Nanobody substitutions at the surface of a bacterial nucleotidyltransferase domain-containing protein

The starting design was a 124-residue nanobody that lay across a helix and a neighbouring strand of its target, a bacterial nucleotidyltransferase domain-containing protein. All structures and outcomes described here were computed rather than measured, and real binding may differ.

Target sequence: MAFQLEKITALAELYGTTRLYLFGSALDNPDEARDIDLACDGISGWKLYELAARLENELNIPFDVVPLSPPNKFTRLIEQRGRRLL

Starting nanobody, numbered sequentially rather than by an antibody scheme: QVQLQESGGGLVQAGESLRLSCAASGGTFNIYAMGWFRQAPGKEREFVASIDWSDGSTYAMDFVKGRFTISRDNSKNTLYLQMNSLKPEDTAVYYCAAFMRRLRGGPSAFRVYWGQGTQVTVSS

The predicted pose of the binder on its target:
């Protein structure tokens, strides 16, 4: 998991991500997770889409991606309970 | 769940054109964007172009700008890639991608779904 998180973070930085959170089942049960839930800020549109696709290709696991902007109750919960990677 | 079917690949000579198509079915109301990626032998899959499904705005990488045009036909839920002035370095498997909204009763998330790919081979 630690090596995977370093790679996720490095790729996100490359695409200009300013905030990055891990949440969901990969946070709680990393060995059993079948996908990775990320929340991202600082990028949008095609860059966010390209990052999501690049992550899946590099790590061979599906990613669910949540934009942190605009903020809502769910994004605030992620900020409270998620693991900040960037 | 969305199904993506690419077509239009083949073998062509340098300088010729090809048009790729990707038909989307299943869950098409949930598409945020669609795009094309390619993977040459021994290389990482790379982004080529995308189109935002809500407003139709497009983006293409500089290495294909002016040669490749991404477009769509919303009535058929079909994505196109017009590839002109093809070069041997454009040889790759081309993948259609859909960036799908995942409804959870709360905030939106998205996930990438892939087609099976179509081979494009450009000989000199």
């Amino acid at each position: 998991m630690a090596f995977q998180l370093e790679k996720i973070t490095a790729l996100a930085e490359l695409y200009g991500t300013t905030r990055l959170y891990l949440f969901g089942s990969a946070l709680d049960n990393p060995d059993e997770a079948r996908d990775i839930d990320l929340a991202c800020d600082g990028i949008s549109g095609w860059k966010l889409y390209e990052l999501a696709a690049r992550l899946e290709n590099e790590l061979n696991i599906p990613f669910d991606v949540v934009p942190l902007s605009p903020p809502n109750k769910f994004t605030r919960l992620i900020e409270q309970r998620g693991r900040r990677l960037l | 769940q969305v199904q993506l079917q690419e077509s239009g690949g083949g073998l062509v000579q340098a300088g010729e054109s090809l048009r790729l198509s990707c038909a989307a079915s299943g869950g098409t109301f949930n598409i945020y964007a669609m795009g094309w990626f390619r993977q040459a032998p021994g290389k990482e899959r790379e982004f080529v172009a995308s189109i935002d499904w809500s407003d139709g705005s497009t983006y293409a990488m500089d290495f294909v700008k002016g040669r490749f045009t991404i477009s769509r036909d919303n009535s058929k839920n079909t994505l196109y890639l017009q590839m002109n002035s093809l070069k041997p370095e454009d040889t790759a498997v081309y993948y259609c991608a859909a960036f799908m909204r995942r409804l959870r009763g709360g905030p939106s998330a998205f996930r990438v779904y892939w087609g099976q790919g179509t081979q494009v081979t450009v000989s000199s």

The target's helical face, including W46, Y49, A52 and A53, was covered by all three CDR loops and several framework residues. CDR3 also reached the strand at target V65 and set three arginines against target D35, D37 and D64. Each mutant was made from, and compared with, the current lead, initially this design. Substitutions always refer to the nanobody.

1. S50D replaced a CDR2 serine that only grazed target W46. Predicted binding was greatly diminished, and no reliable pose emerged. A carboxylate was probably unwelcome beside aromatic rings and near the target's acidic E50.

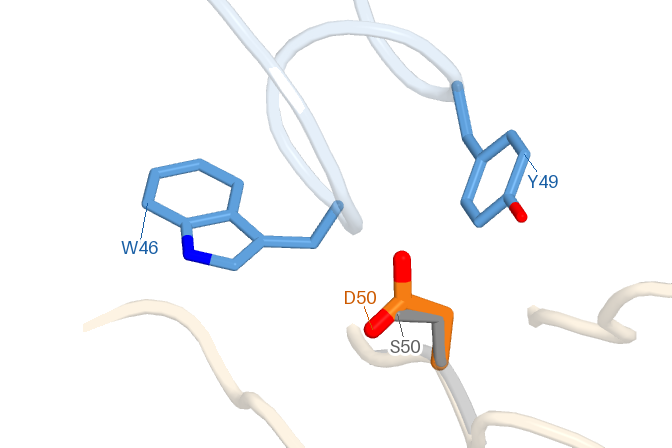
S50D laid onto the lead's pose near target W46 and Y49, with the old side chain gray, the new one orange and target residues blue. In every panel, a dashed line is a polar contact in that particular model; the text goes by what most predictions agree on, which may be fewer bonds.

2. R111N changed a CDR3 arginine that lay against target D35 and P62 and formed salt bridges with D35 and D64. The modelled grip loosened sharply, leaving no trustworthy pose. Short, neutral asparagine presumably could not stand in for a long cation spanning two carboxylates.

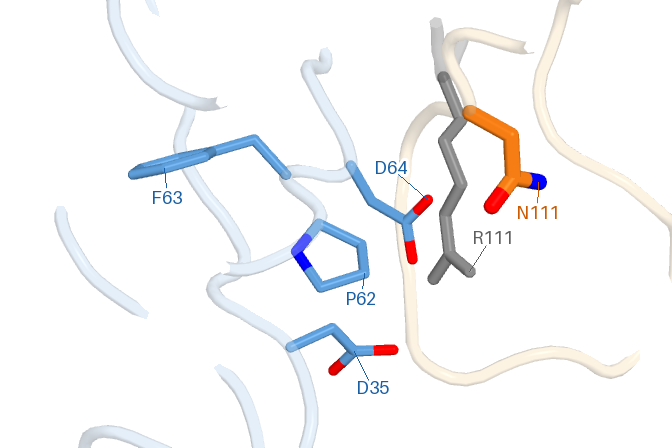
R111N laid onto the lead's pose, with target D35, P62, F63 and D64.

3. V112L enlarged a CDR3 valine resting on target A52 and A53. The prediction was, in short, much worse. Leucine still met both alanines, but the pose shifted and nanobody F110 lost target L48, Y49 and A52. The extra bulk appeared to lever the loop off the helix.

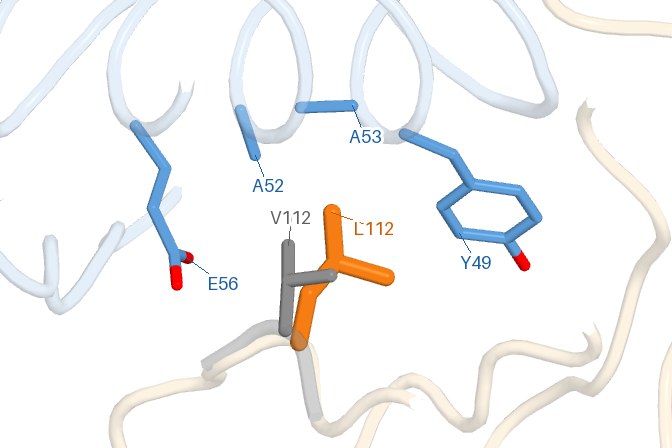
V112L with target Y49, A52, A53 and E56.

4. Y32W and F110Y were introduced together. Y32 in CDR1 had touched target Y49, while F110 in CDR3 had nestled among target L48, Y49, A52 and V65, sharing a backbone hydrogen bond with V65. Prediction placed the mutant far below the current lead. The tryptophan kept Y49 and hydrogen-bonded to it, and nanobody A109 reached target D64. The tyrosine retained the backbone bond but traded its hydrophobic site for target P67. Its hydroxyl may have fitted that site poorly, although neither substitution was isolated.

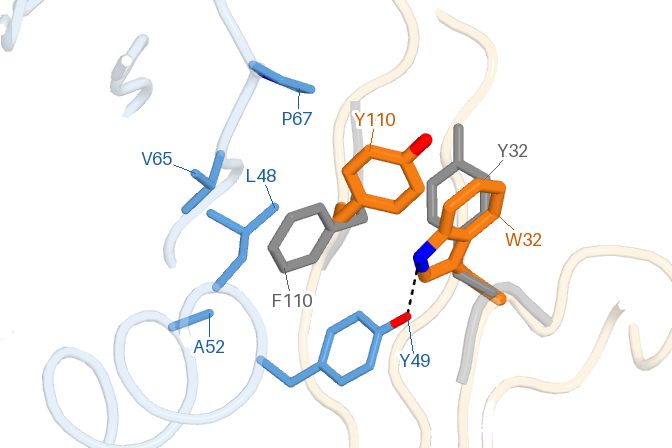
F110Y and Y32W with target L48, Y49, A52, V65 and P67.

5. V112G removed the side chain that covered target A52 and A53. Computed binding was severely weakened, and the model settled on no dependable pose. Glycine probably left a gap over the helix and made the loop more flexible.

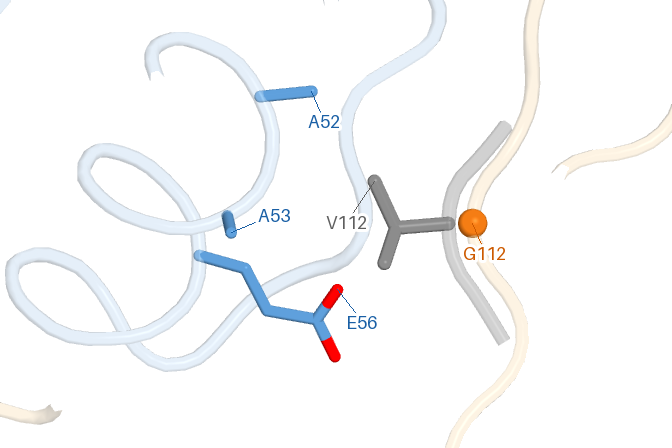
V112G with target A52, A53 and E56.

6. F99E exchanged a CDR3 phenylalanine that leaned on target Y49. The expected hold slackened greatly, and the complex could not be placed with confidence. Burying a charge where two rings had met was the likely cost.

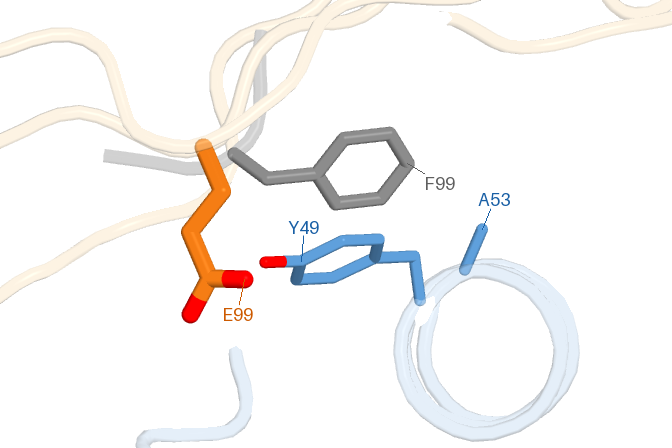
F99E laid onto the lead's pose, with target Y49 and A53.

7. F99I put a branched aliphatic residue in place of the same ring on target Y49. In a word, the forecast was worse. Isoleucine touched target W46 and Y49, and nanobody P107 gained target V66. However, nanobody A33 lost Y49 and F110 lost L48 and A52, suggesting that the flat ring had helped to seat its neighbours.

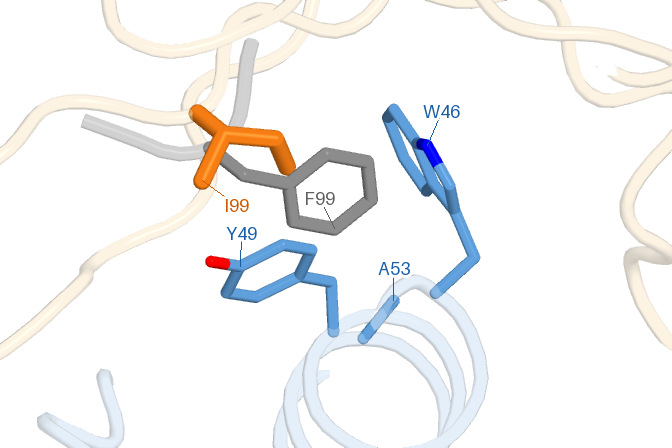
F99I with target W46, Y49 and A53.

8. F99L was combined with S108M, altering the ring on target Y49 and a CDR3 serine that brushed target V66 and P67. The model ranked this pair well beneath the current lead. Leucine kept Y49, while methionine made only glancing contacts. Nanobody P107 gained target V66, and F110 left target L48, Y49 and A52 for P67. That displacement resembled the effect of F99I, though methionine may have contributed.

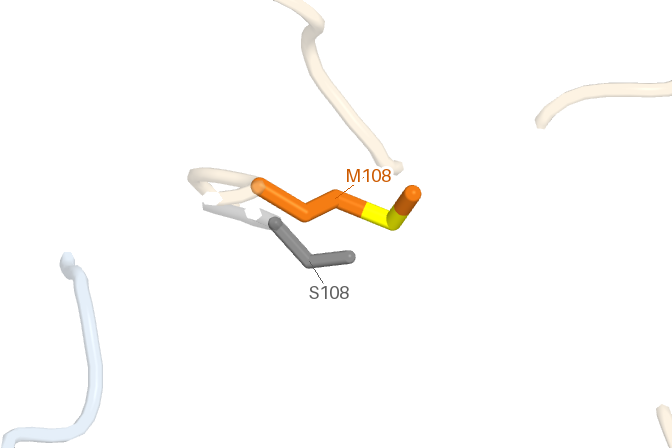
S108M, with no target residue near enough to be drawn.

9. A33V and F99R changed two residues, in CDR1 and CDR3, that both contacted target Y49. Predicted binding fell steeply, with no credible pose. Crowding by valine, burial of the arginine's charge, or both could have been responsible.

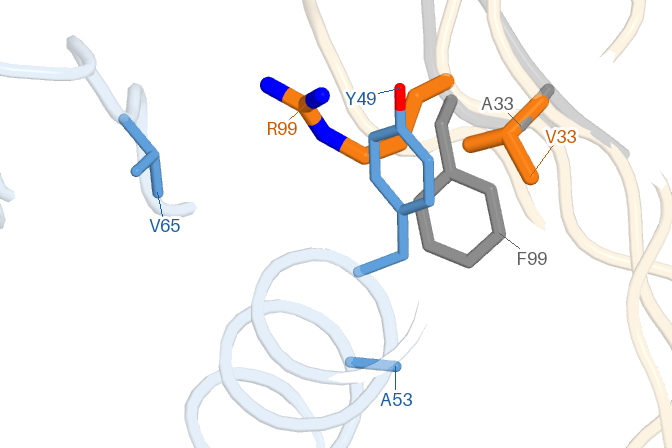
F99R and A33V laid onto the lead's pose, with target Y49, A53 and V65.

10. R111K substituted lysine for the arginine that bridged target D35 and D64 and touched P62. The computed grip became far looser, and again no pose was reliable. Positive charge alone thus seemed insufficient. The site probably needed the broad guanidinium group, which can engage two carboxylates at once.

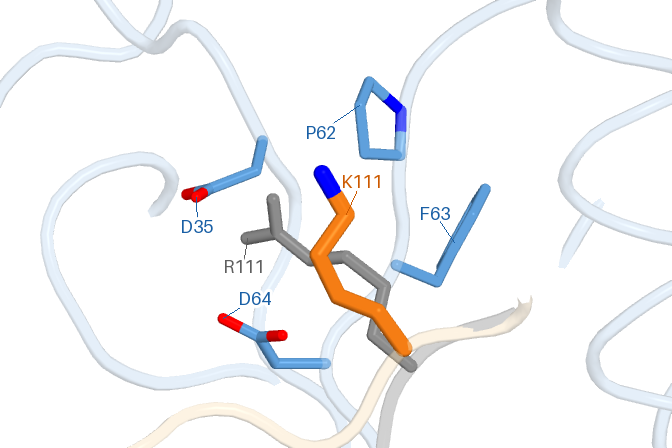
R111K laid onto the lead's pose, with target D35, P62, F63 and D64.

11. V112T swapped a methyl group for a hydroxyl on the valine over target A52 and A53. The predicted verdict was worse. Threonine merely skimmed target A52, A53 and E56, and nanobody F110 gave up side-chain contact with target A52 and V65 while gaining P67. Together with leucine and glycine, this suggested a need for both valine's size and its nonpolar surface.

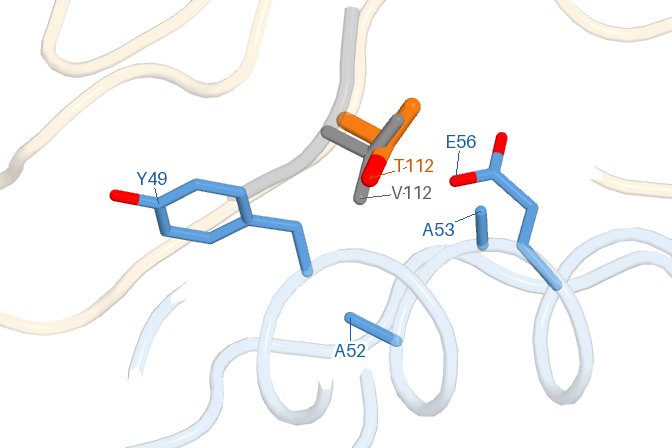
V112T with target Y49, A52, A53 and E56.

12. Y59N and F110Y altered a CDR2 tyrosine on target W46 and the phenylalanine among target L48, Y49, A52 and V65. The mutant was computed to fall below the current lead. Asparagine still touched W46, nanobody S50 gained target Y49, and F99 gained target L48. Y110 again kept its backbone bond but moved to target P67. Leaving the hydrophobic site was a plausible cost, though inseparable from the loss of the ring at 59.

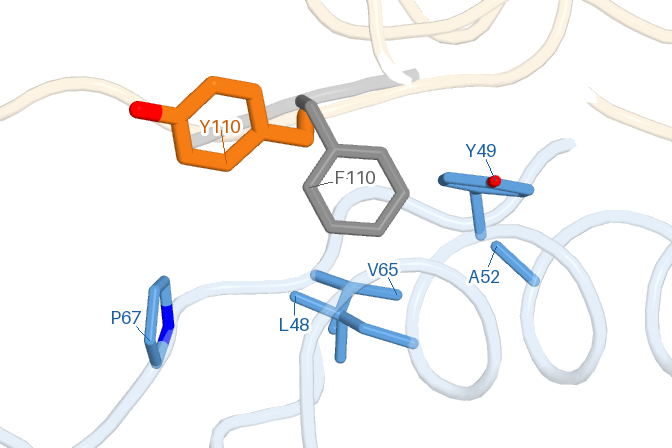
F110Y with target L48, Y49, A52, V65 and P67.

13. Y32V shortened the CDR1 tyrosine that lay on target Y49. Predicted binding was enhanced, and this mutant became the current lead. Valine preserved the Y49 contact and nanobody S108 settled on target P67, while nanobody R104 lost its salt bridges to target D37 and D64. Those bridges were apparently dispensable, but the contacts did not clearly explain the gain.

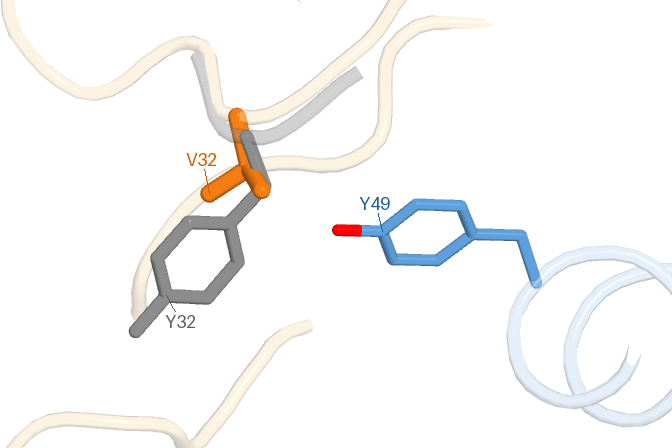
Y32V with target Y49.

14. S57N and F110Y changed a CDR2 serine at the edge of target W46 and the phenylalanine seated on target L48, Y49, A52 and V65. The modelled hold loosened. The asparagine found no stable partner, and Y110 once more shifted to target P67 with its backbone bond intact. Nanobody S108 lost P67, while P107 gained target V66. The same move beside three different companion substitutions implicated the hydroxyl, although F110Y was never tested alone.

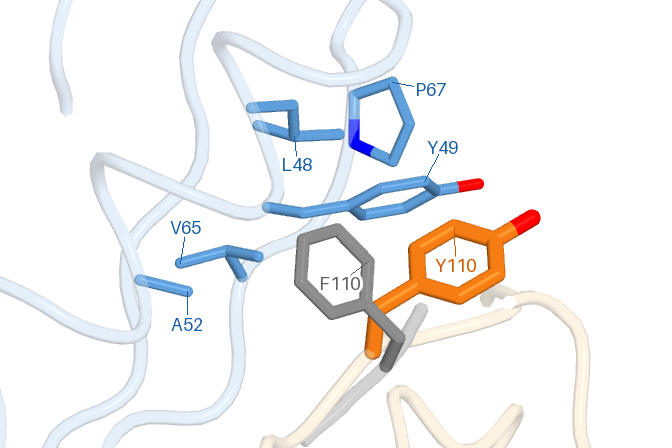
F110Y with target L48, Y49, A52, V65 and P67.

15. G105L added a side chain to a CDR3 glycine that had scarcely reached target V66 and F74. In a word, the prediction was better, and the substitution joined Y32V in the current lead. Leucine rested against target F23 and D64. Covering this additional, partly hydrophobic surface probably outweighed the contacts lost between nanobody V32 and target Y49 and between nanobody V112 and target A53.

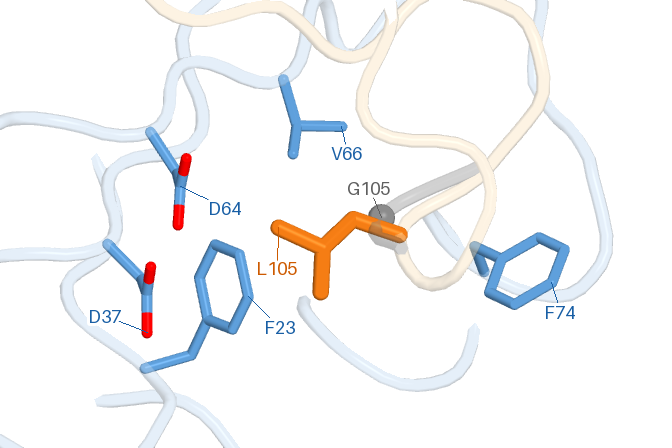
G105L with target F23, D37, D64, V66 and F74.

16. R102K replaced a CDR3 arginine that both lay against target D64 and formed a salt bridge with it. Prediction put the mutant about level with the current lead, which was retained. Lysine kept the bridge without the close packing. With only one carboxylate to serve, either cation seemed adequate here, unlike at position 111.

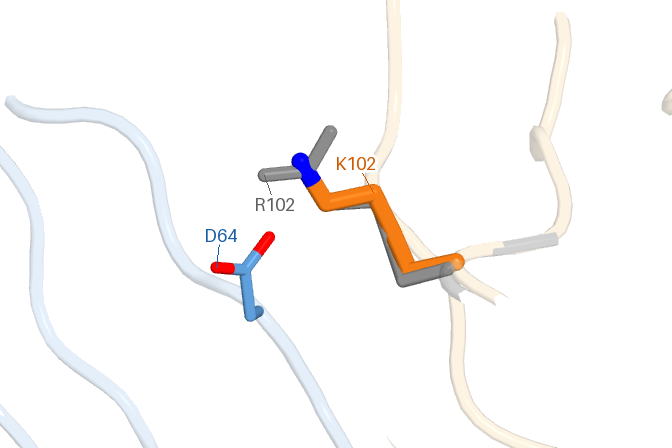
R102K with target D64.

17. F99K and L105I changed the ring on target Y49 and the leucine on target F23 and D64. Expected binding was diminished. Both new residues kept those partners, but nanobody A33 lost Y49, framework F37 moved from target A53 to Y49, and F110 gained target P67. Nanobody E44 also drew away from the like-charged target E58. Removal of the ring was the likelier cause, given the other mutants at 99, but isoleucine could not be excluded.

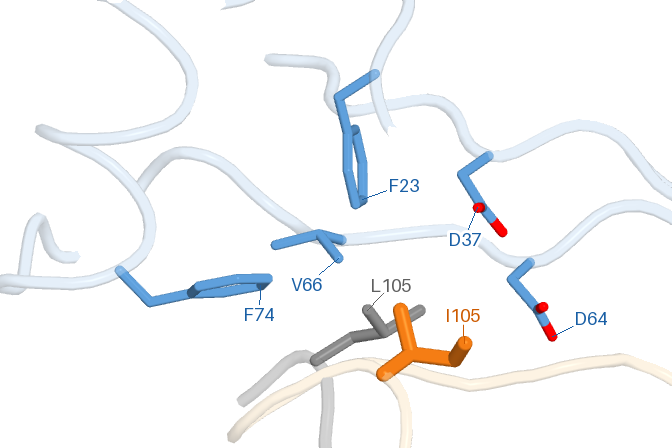
L105I with target F23, D37, D64, V66 and F74.

18. S50F and S108G replaced the serine that grazed target W46 and the serine resting on target P67. The predicted grip tightened, and both substitutions were carried forward. Phenylalanine packed against target W46, Y49 and E50, whereas glycine only brushed target V65 and P67. The ring probably filled space on the aromatic face where aspartate had been disfavoured, though added freedom in CDR3 may also have helped.

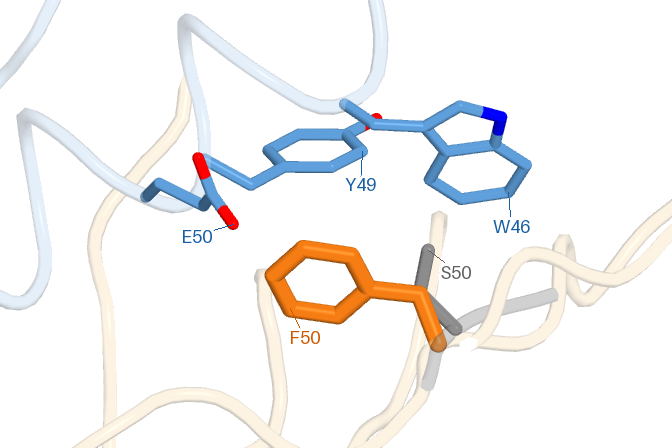
S50F with target W46, Y49 and E50.

The best design overall carried Y32V, S50F, G105L and S108G. It was predicted to bind far better than the starting design, with a confidently modelled interface in which nanobody L105 lay against target D64, V66 and F74.

Final nanobody: QVQLQESGGGLVQAGESLRLSCAASGGTFNIVAMGWFRQAPGKEREFVAFIDWSDGSTYAMDFVKGRFTISRDNSKNTLYLQMNSLKPEDTAVYYCAAFMRRLRLGPGAFRVYWGQGTQVTVSS

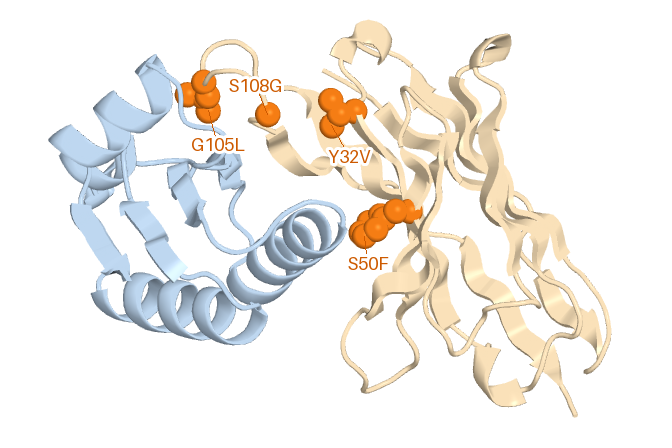
The final complex, with the target pale blue, the nanobody pale orange and side chains differing from the start as orange spheres.

The predictions favoured a binder that covered the target's helix with closely fitted nonpolar side chains. Nanobody F110 occupied the site formed by target L48, Y49, A52 and V65 while making a backbone bond to V65, and position 112 needed valine's modest bulk over A52. Around target W46 and Y49, the preferred arrangement was phenylalanine at 99, a small valine at 32 and, probably, phenylalanine at 50. Beside the strand, the model favoured arginine specifically at 111 for target D35 and D64, either arginine or lysine at 102, and leucine over glycine at 105.

The predictions argued against acidic residues on the aromatic face, loss of the ring at 99, and a larger, smaller or more polar residue at 112. Tyrosine at 110 was also suspect, and new contacts elsewhere never compensated in mutants that pulled this position out of its hydrophobic site.